# Shaping a nanobody against a carrier domain

The target is a carrier domain-containing protein from Acidobacteriota. Its sequence, which may cover just one domain, is: MNDAFILAGIRDVARKHVGWEGPIEPDMRLVEDLSLDSIKLLTLAIEVENRFQICLDPERDHELITVRDLVAAISHQISDTQKPEEENSHRDTEDTE

The site spans helical and loop residues and combines hydrophobic side chains with several acidic ones. The binder is a nanobody that starts as: QVQLVESGGGLVQAGGSLRLSCAASGRTFSRSTMGWFRQAPGKEREIVGAILEVFKVEYYADSVRGRVTISRDYAQNTVYLQMNSLKPEDTAVYYCAARGFKDSGGKLVGKRQVYWGQGTQVTVSS

Computed backbone of the complex, before any changes:
């Protein structure tokens, strides 16, 4: 999984939909360092899910505090939905090589 | 295919309370993000509130803050909107919306689109 690709997407969403013009780095905290209140967190979550065509799963990734936590949560869901195009993920051979 | 069905709407006097329910046909709700929306006649659909479980936060629109609460009952596969101190301006069709459900094997599905219910009418008389 390409964390840089995911981080770039987060930066784009934050600029376009949250209005954050500052730096976004993995160690930064979503609330304290990016100043995200509840509406901004809602917006970030919705637009990230739209950007990557995923659904964040709190049973797998919860208590997302840092940008790195968000990157990991997105990465997990991209892997789960990567193949096939169905809404169900099957046991595919995507990792056999 | 997942269908969301709202219920619990009706006519209520101002100052009253009403609890709306939302159930998923054919699947169970995941613990993912869900929200309640409303649309009054001649107006655009607006958010009422949402739960963001990955961040452990709830959001409510200013027009309803302090008067509504979203909750989930996973045993009953139902999401609720409790509305108190209702006002005539709360009159609208109320919709639930969600993404992400569990199939019979417990796998998260329905990730690529937001599913909407058909709505339930709430009418608050003065």
């Amino acid at each position: 999984m390409n964390d840089a690709f995911i981080l770039a997407g987060i930066r784009d969403v934050a600029r376009k939909h949250v209005g954050w013009e500052g730096p976004i780095e993995p160690d930064m905290r979503l609330v304290e360092d990016l100043s995200l209140d509840s509406i901004k967190l809602l917006t970030l979550a919705i637009e990230v899910e739209n950007r990557f065509q995923i659904c964040l799963d709190p049973e797998r990734d919860h208590e997302l505090i840092t940008v790195r936590d968000l990157v990991a949560a997105i990465s997990h869901q991209i892997s789960d939905t990567q193949k096939p195009e169905e809404e169900n993920s099957h046991r595919d051979t995507e990792d056999t090589e | 295919q997942v269908q969301l069905v709202e219920s619990g709407g009706g006519l209520v006097q101002a100052g009253g309370s009403l609890r709306l329910s939302c159930a998923a046909s054919g699947r169970t709700f995941s613990r993912s993000t869900m929200g309640w929306f409303r649309q009054a006649p001649g107006k655009e659909r607006e958010i009422v509130g949402a739960i963001l479980e990955v961040f452990k936060v709830e959001y409510y629109a200013d027009s309803v803050r302090g008067r509504v609460t979203i909750s989930r009952d996973y045993a009953q596969n139902t999401v609720y909107l409790q509305m108190n101190s209702l006002k005539p301006e709360d009159t609208a069709v109320y919709y639930c919306a969600a993404r992400g459900f569990k199939d019979s094997g417990g796998k998260l599905v329905g990730k690529r689109q937001v599913y909407w219910g058909q709505g339930t009418q709430v009418t608050v008389s003065s």

Residues are numbered sequentially along each chain, not by an antibody scheme. All structures and outcomes here come from computational prediction, and real binding may differ. Each variant is built on the best design so far and compared with it.

## The CDR2 tip and CDR1

The first edit is F55Q, in the binder's CDR2, where phenylalanine rests against target L30, L41 and L64. It is predicted to weaken binding. The variant has no reliable pose, probably because a polar amide cannot replace a large hydrophobic ring among leucines.

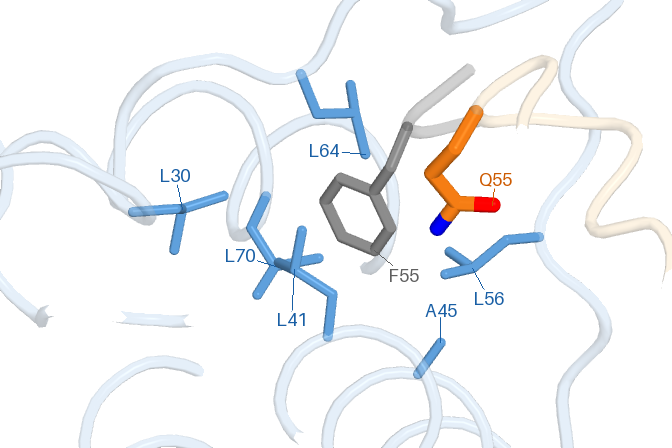
F55Q on the earlier pose, with the old side chain gray, the new one orange and target residues, including L30, L41 and L64, blue. These views use one predicted model apiece and draw its polar contacts as dashes; the text counts only contacts that most of the models share.

R31Y replaces a CDR1 arginine lying against target P58 and E59. The predicted effect is neutral, and R31 stays. The tyrosine finds no lasting contact, but the binder shifts and gains contacts with target S38 and Q53, which may offset the loss.

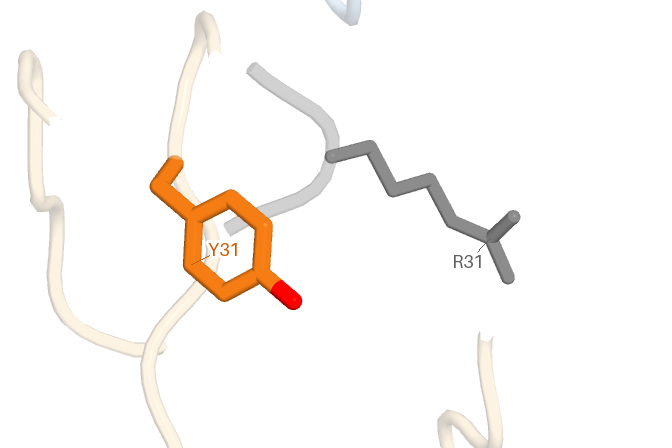
R31Y, with no target residue near enough to draw.

## CDR3 and the flanks of CDR2

R112P changes a CDR3 arginine that only grazes target Q53 and T81. The variant is a better predicted binder, and P112 is carried forward. The proline nestles against target E49, Q53 and I54, and in the shifted pose binder Y59 reaches S38 and R99 reaches I46. A compact, rigid ring seems to fit here better than a long, flexible chain.

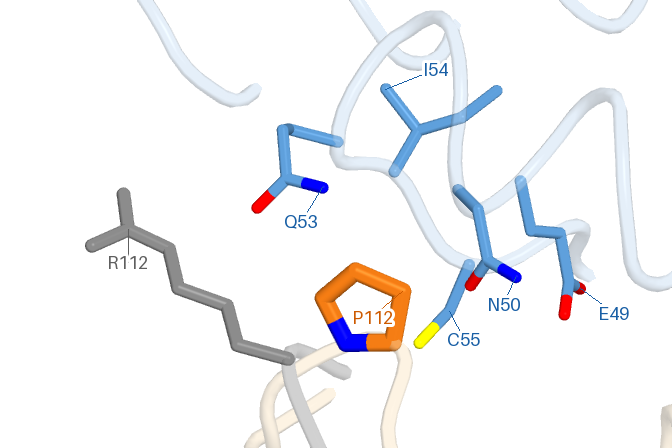
R112P beside target E49, Q53 and I54.

F55Y and Y59N together alter the ring among the target's leucines and a CDR2 tyrosine touching target S38 and I39. Their predicted effect is strongly negative, and no dependable pose emerges. Burying a hydroxyl at 55 or losing the ring at 59 could each be responsible.

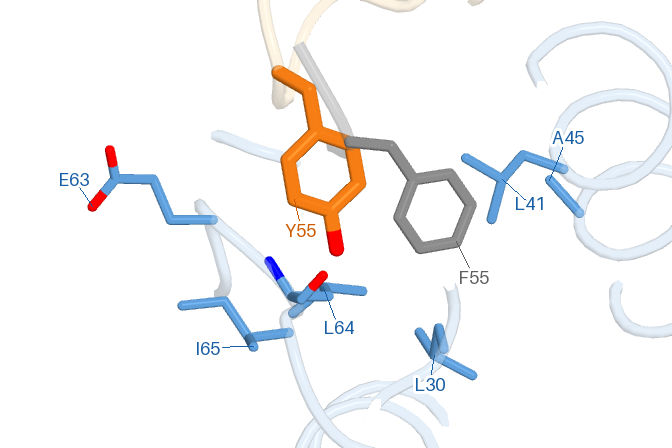
F55Y on the earlier pose, near target L30, L41 and L64.

F55P puts proline in place of the ring that contacts target L30, L41 and L64. This variant is inferior by the score. The binder docks differently, with no stable contact from P55. Proline is probably too short to reach the leucines and may also distort the loop.

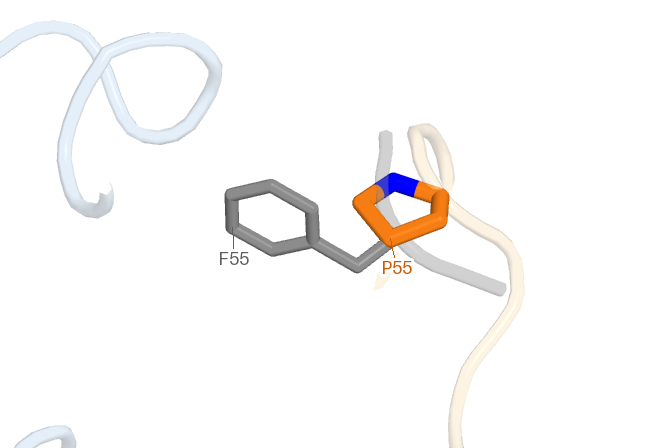
F55P, with no target residue within drawing range.

E58S changes a CDR2 residue that brushes target S38, while P112Q removes the proline beside E49, Q53 and I54. The pair is predicted to be deleterious. Binder S58 remains peripheral. Q112 touches Q53 and hydrogen-bonds to the backbone of N50, but gives up E49 and I54, and binder A50 leaves target L42. The new hydrogen bond may not repay the lost packing, though neither edit is isolated.

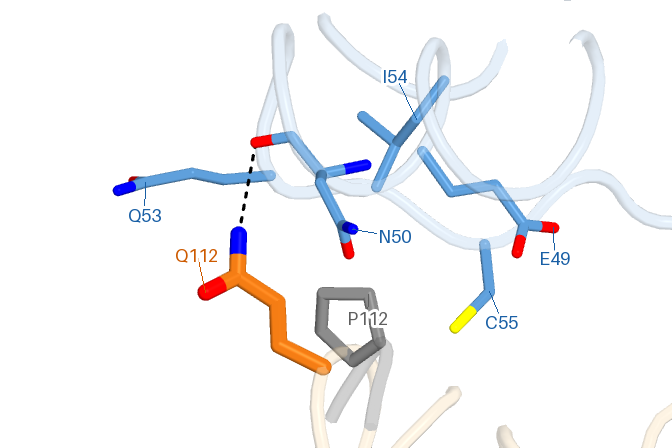
P112Q near target E49, N50, Q53 and I54.

D103V replaces a CDR3 aspartate with no persistent target contact. The result is a poorer predicted binder. Valine makes no steady contact either, but the pose moves. Binder S32 and F101 gain contacts, while K102 loses its salt bridges to target D57 and E59, and L108 leaves C55. The aspartate may help hold the loop in position.

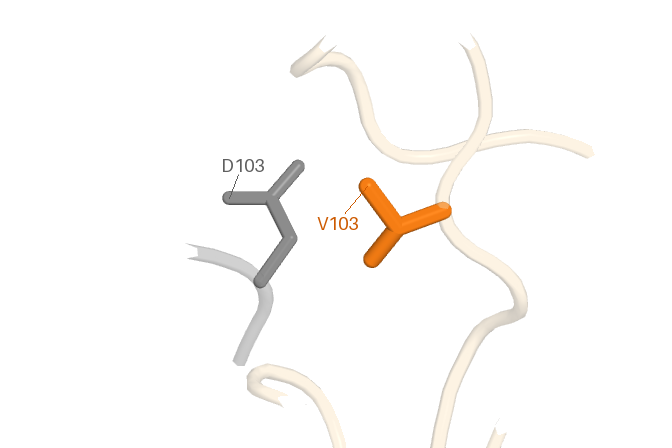
D103V, with no target residue close enough to show.

E58K is paired with R99Y. Binder E58 skims target S38, whereas R99, in CDR3, lies on I46, forms a salt bridge with E49 and hydrogen-bonds to N50. The edits are predicted to weaken binding greatly, and the pose becomes uncertain. Losing the arginine's charge and hydrogen bonding is the likelier cause, although the charge reversal at 58 may contribute.

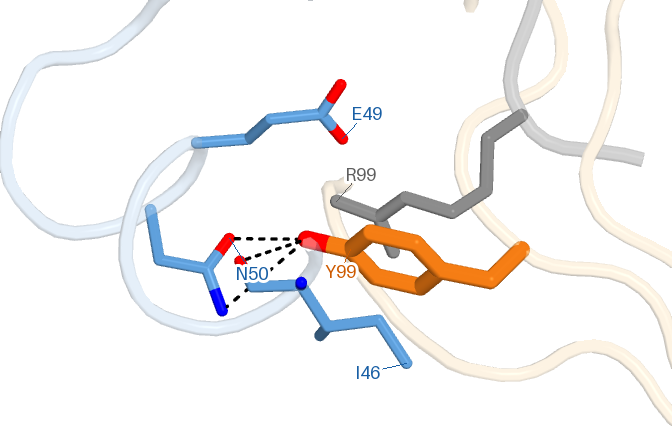
R99Y beside target I46, E49 and N50.

## Across the helix and acidic loop

L52Y, E58D and Y59L all fall in CDR2, where L52 touches target L41 and L42, E58 grazes S38, and Y59 covers S38 and I39. The combination is inferior by the score. Y52 reaches L42, A45 and E49, hydrogen-bonding to the last, while D58 stays marginal and L59 keeps only I39. As the pose shifts, binder A50 leaves L42 and V54 loses its backbone hydrogen bonds to target E63 and L64. The bulkier tyrosine may push the loop out of register.

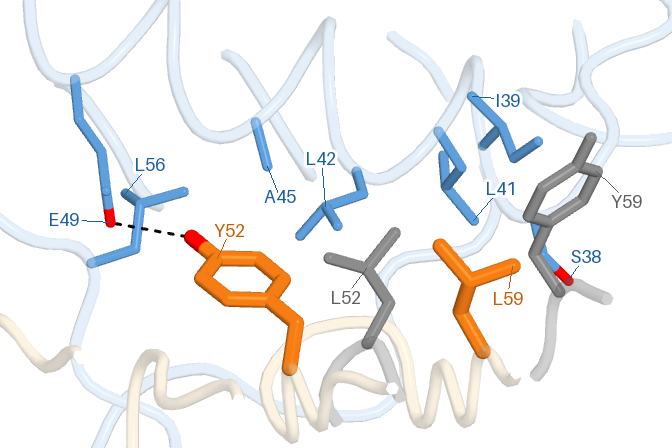
L52Y and Y59L near target I39, L41, L42, A45 and E49.

V57T changes a CDR2 valine resting on target S38, and K111P a CDR3 lysine that hardly reaches C55. The predicted effect is positive, and both edits are kept. T57 only brushes S38 and L41, P111 has no steady contact, and binder S32 gains target L56. These contacts do little to explain the gain, though a second proline might stiffen CDR3.

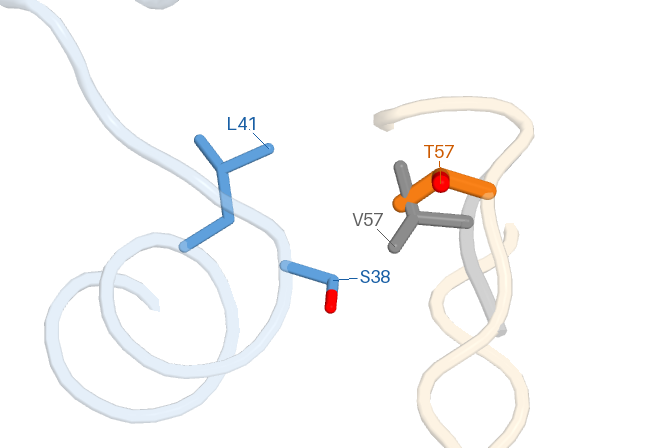
V57T next to target S38 and L41.

R31V, K56Q and P112M replace, respectively, a salt bridge to target E59, a CDR2 contact with E63, and packing against Q53 and I54. Together they give a poorer predicted binder. V31 merely skims L56, D57 and P58, Q56 still touches E63, and M112 meets E49, I54 and C55. Binder S32 leaves L56. Removing two positive charges beside acidic residues is one plausible cost, and losing the proline's rigidity is another.

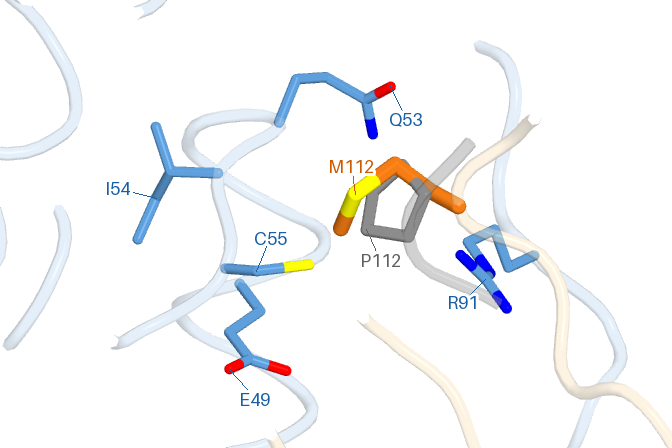
P112M among target E49, Q53, I54 and C55.

L52Q and F55M alter the binder residues covering target L41 and L42, and L30, L41 and L64, respectively. They are predicted to be severely deleterious. The binder adopts another pose, in which neither new residue holds a contact. A polar amide and a flexible methionine apparently cannot sustain this hydrophobic core together.

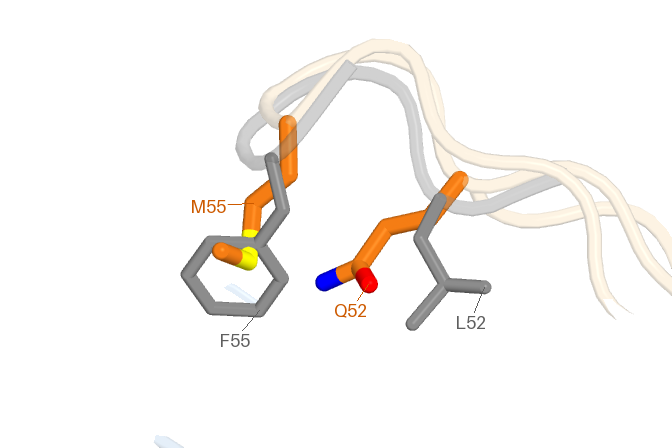
L52Q and F55M, with no target residue near enough to draw.

R31T and K102E remove the binder's salt bridges to target E59 and D57, respectively. The predicted effect is negative. T31 lightly touches L56 and P58, and E102 has no stable partner, although binder F101 gains C55. The acidic loop probably repels the glutamate as well as losing two positive partners.

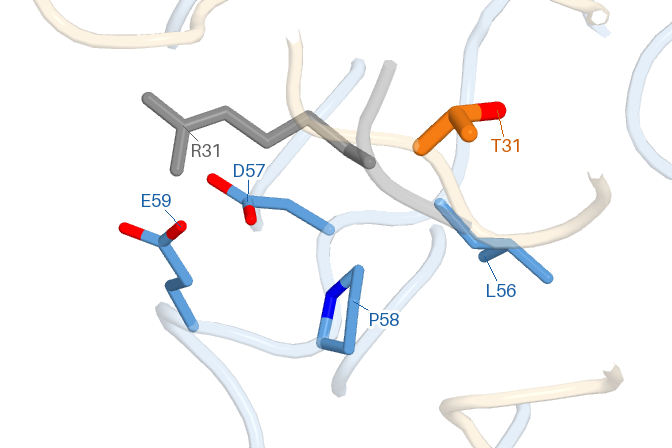
R31T near target L56, D57, P58 and E59.

F55Y, K56E and L108W change residues that contact the target's leucine cluster, E63 and C55, respectively. This variant is far inferior by the score and yields no trustworthy pose. A hydroxyl among leucines, an acid facing E63 and a bulky tryptophan in CDR3 are all possible causes.

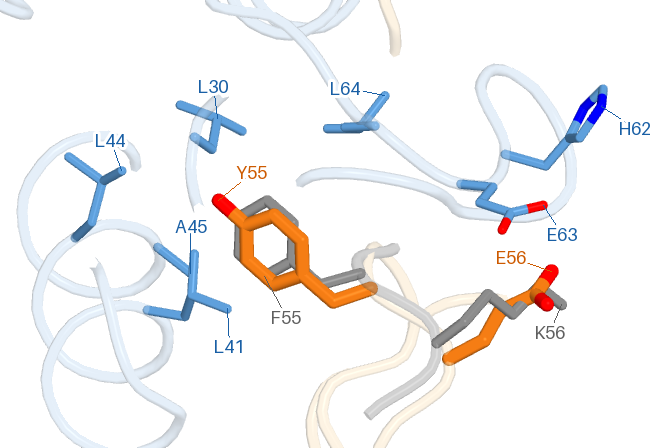
F55Y and K56E on the earlier pose, near target L30, L41, E63 and L64.

K102Y alone replaces the lysine paired with target D57. It is predicted to weaken binding. The tyrosine lies against D57 and hydrogen-bonds to the backbone of L56, while binder R31 picks up a salt bridge to D57 and S32 leaves L56. Even with these replacement contacts, a positive charge seems to suit position 102 better.

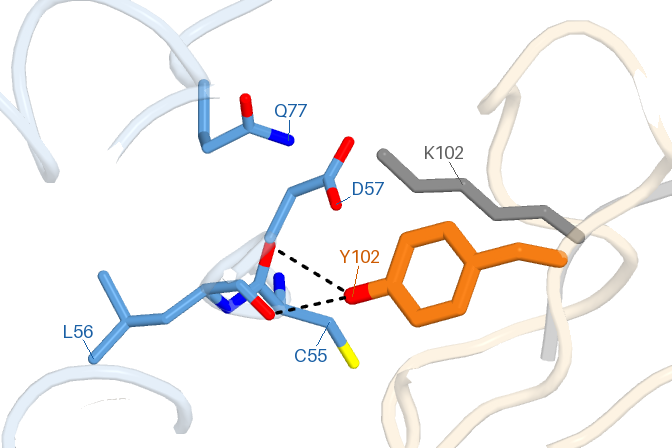
K102Y beside target L56 and D57.

L52I, K56R and F101R change the leucine on target L41 and L42, the lysine on E63, and a CDR3 phenylalanine with no lasting contact. The set is predicted to be beneficial and is retained. I52 keeps only L42, R56 still touches E63, and R101 has no steady partner. In the shifted pose, binder L108 gains D57 and P112 regains E49, while S32 leaves L56. Extra positive charge near an acidic surface may help, but no single edit can be credited.

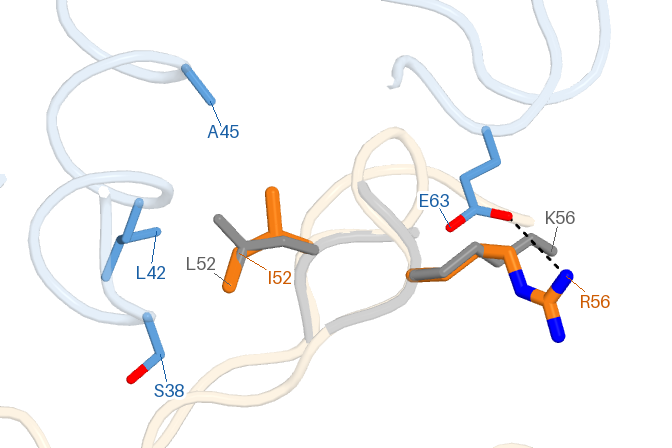
L52I and K56R near target L42, A45 and E63.

## The whole interface

The best design overall carries L52I, K56R, V57T, F101R, K111P and R112P, and is a far better predicted binder than the start, with a confidently modelled interface. Its sequence is: QVQLVESGGGLVQAGGSLRLSCAASGRTFSRSTMGWFRQAPGKEREIVGAIIEVFRTEYYADSVRGRVTISRDYAQNTVYLQMNSLKPEDTAVYYCAARGRKDSGGKLVGPPQVYWGQGTQVTVSS

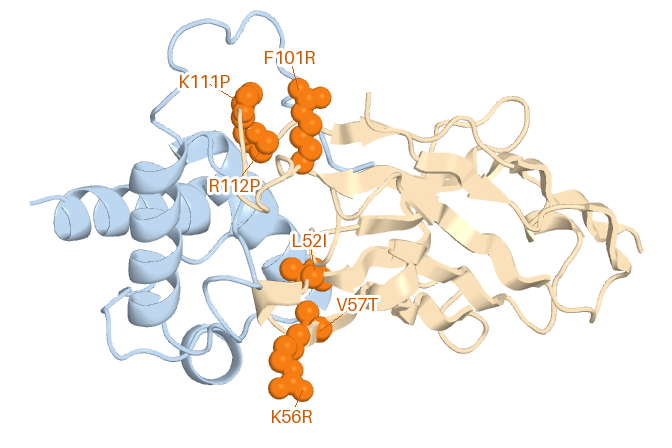
The final complex, with the target pale blue, the binder pale orange and side chains that differ from the start as orange spheres.

The predictions favor a hydrophobic CDR2 core. Binder F55 covers target L30, L41, A45 and L64, V54 adds packing and a backbone hydrogen bond to L64, and an aliphatic residue at 52 covers L42. Y59 extends this surface over S38 and I39.

Around that core, they favor positive side chains facing acids: R99 at target E49, K102 at the D57–E59 loop, and lysine or arginine at 56 beside E63. R31 also pairs with E59 but appears more dispensable. In CDR3, proline at 112 suits target E49, Q53 and I54, and D103 is worth keeping despite having no steady contact.

They disfavor replacing F55, placing polar or bulky residues at 52, and turning acids toward the target's acidic loop, although the evidence for the last two comes only from combined edits.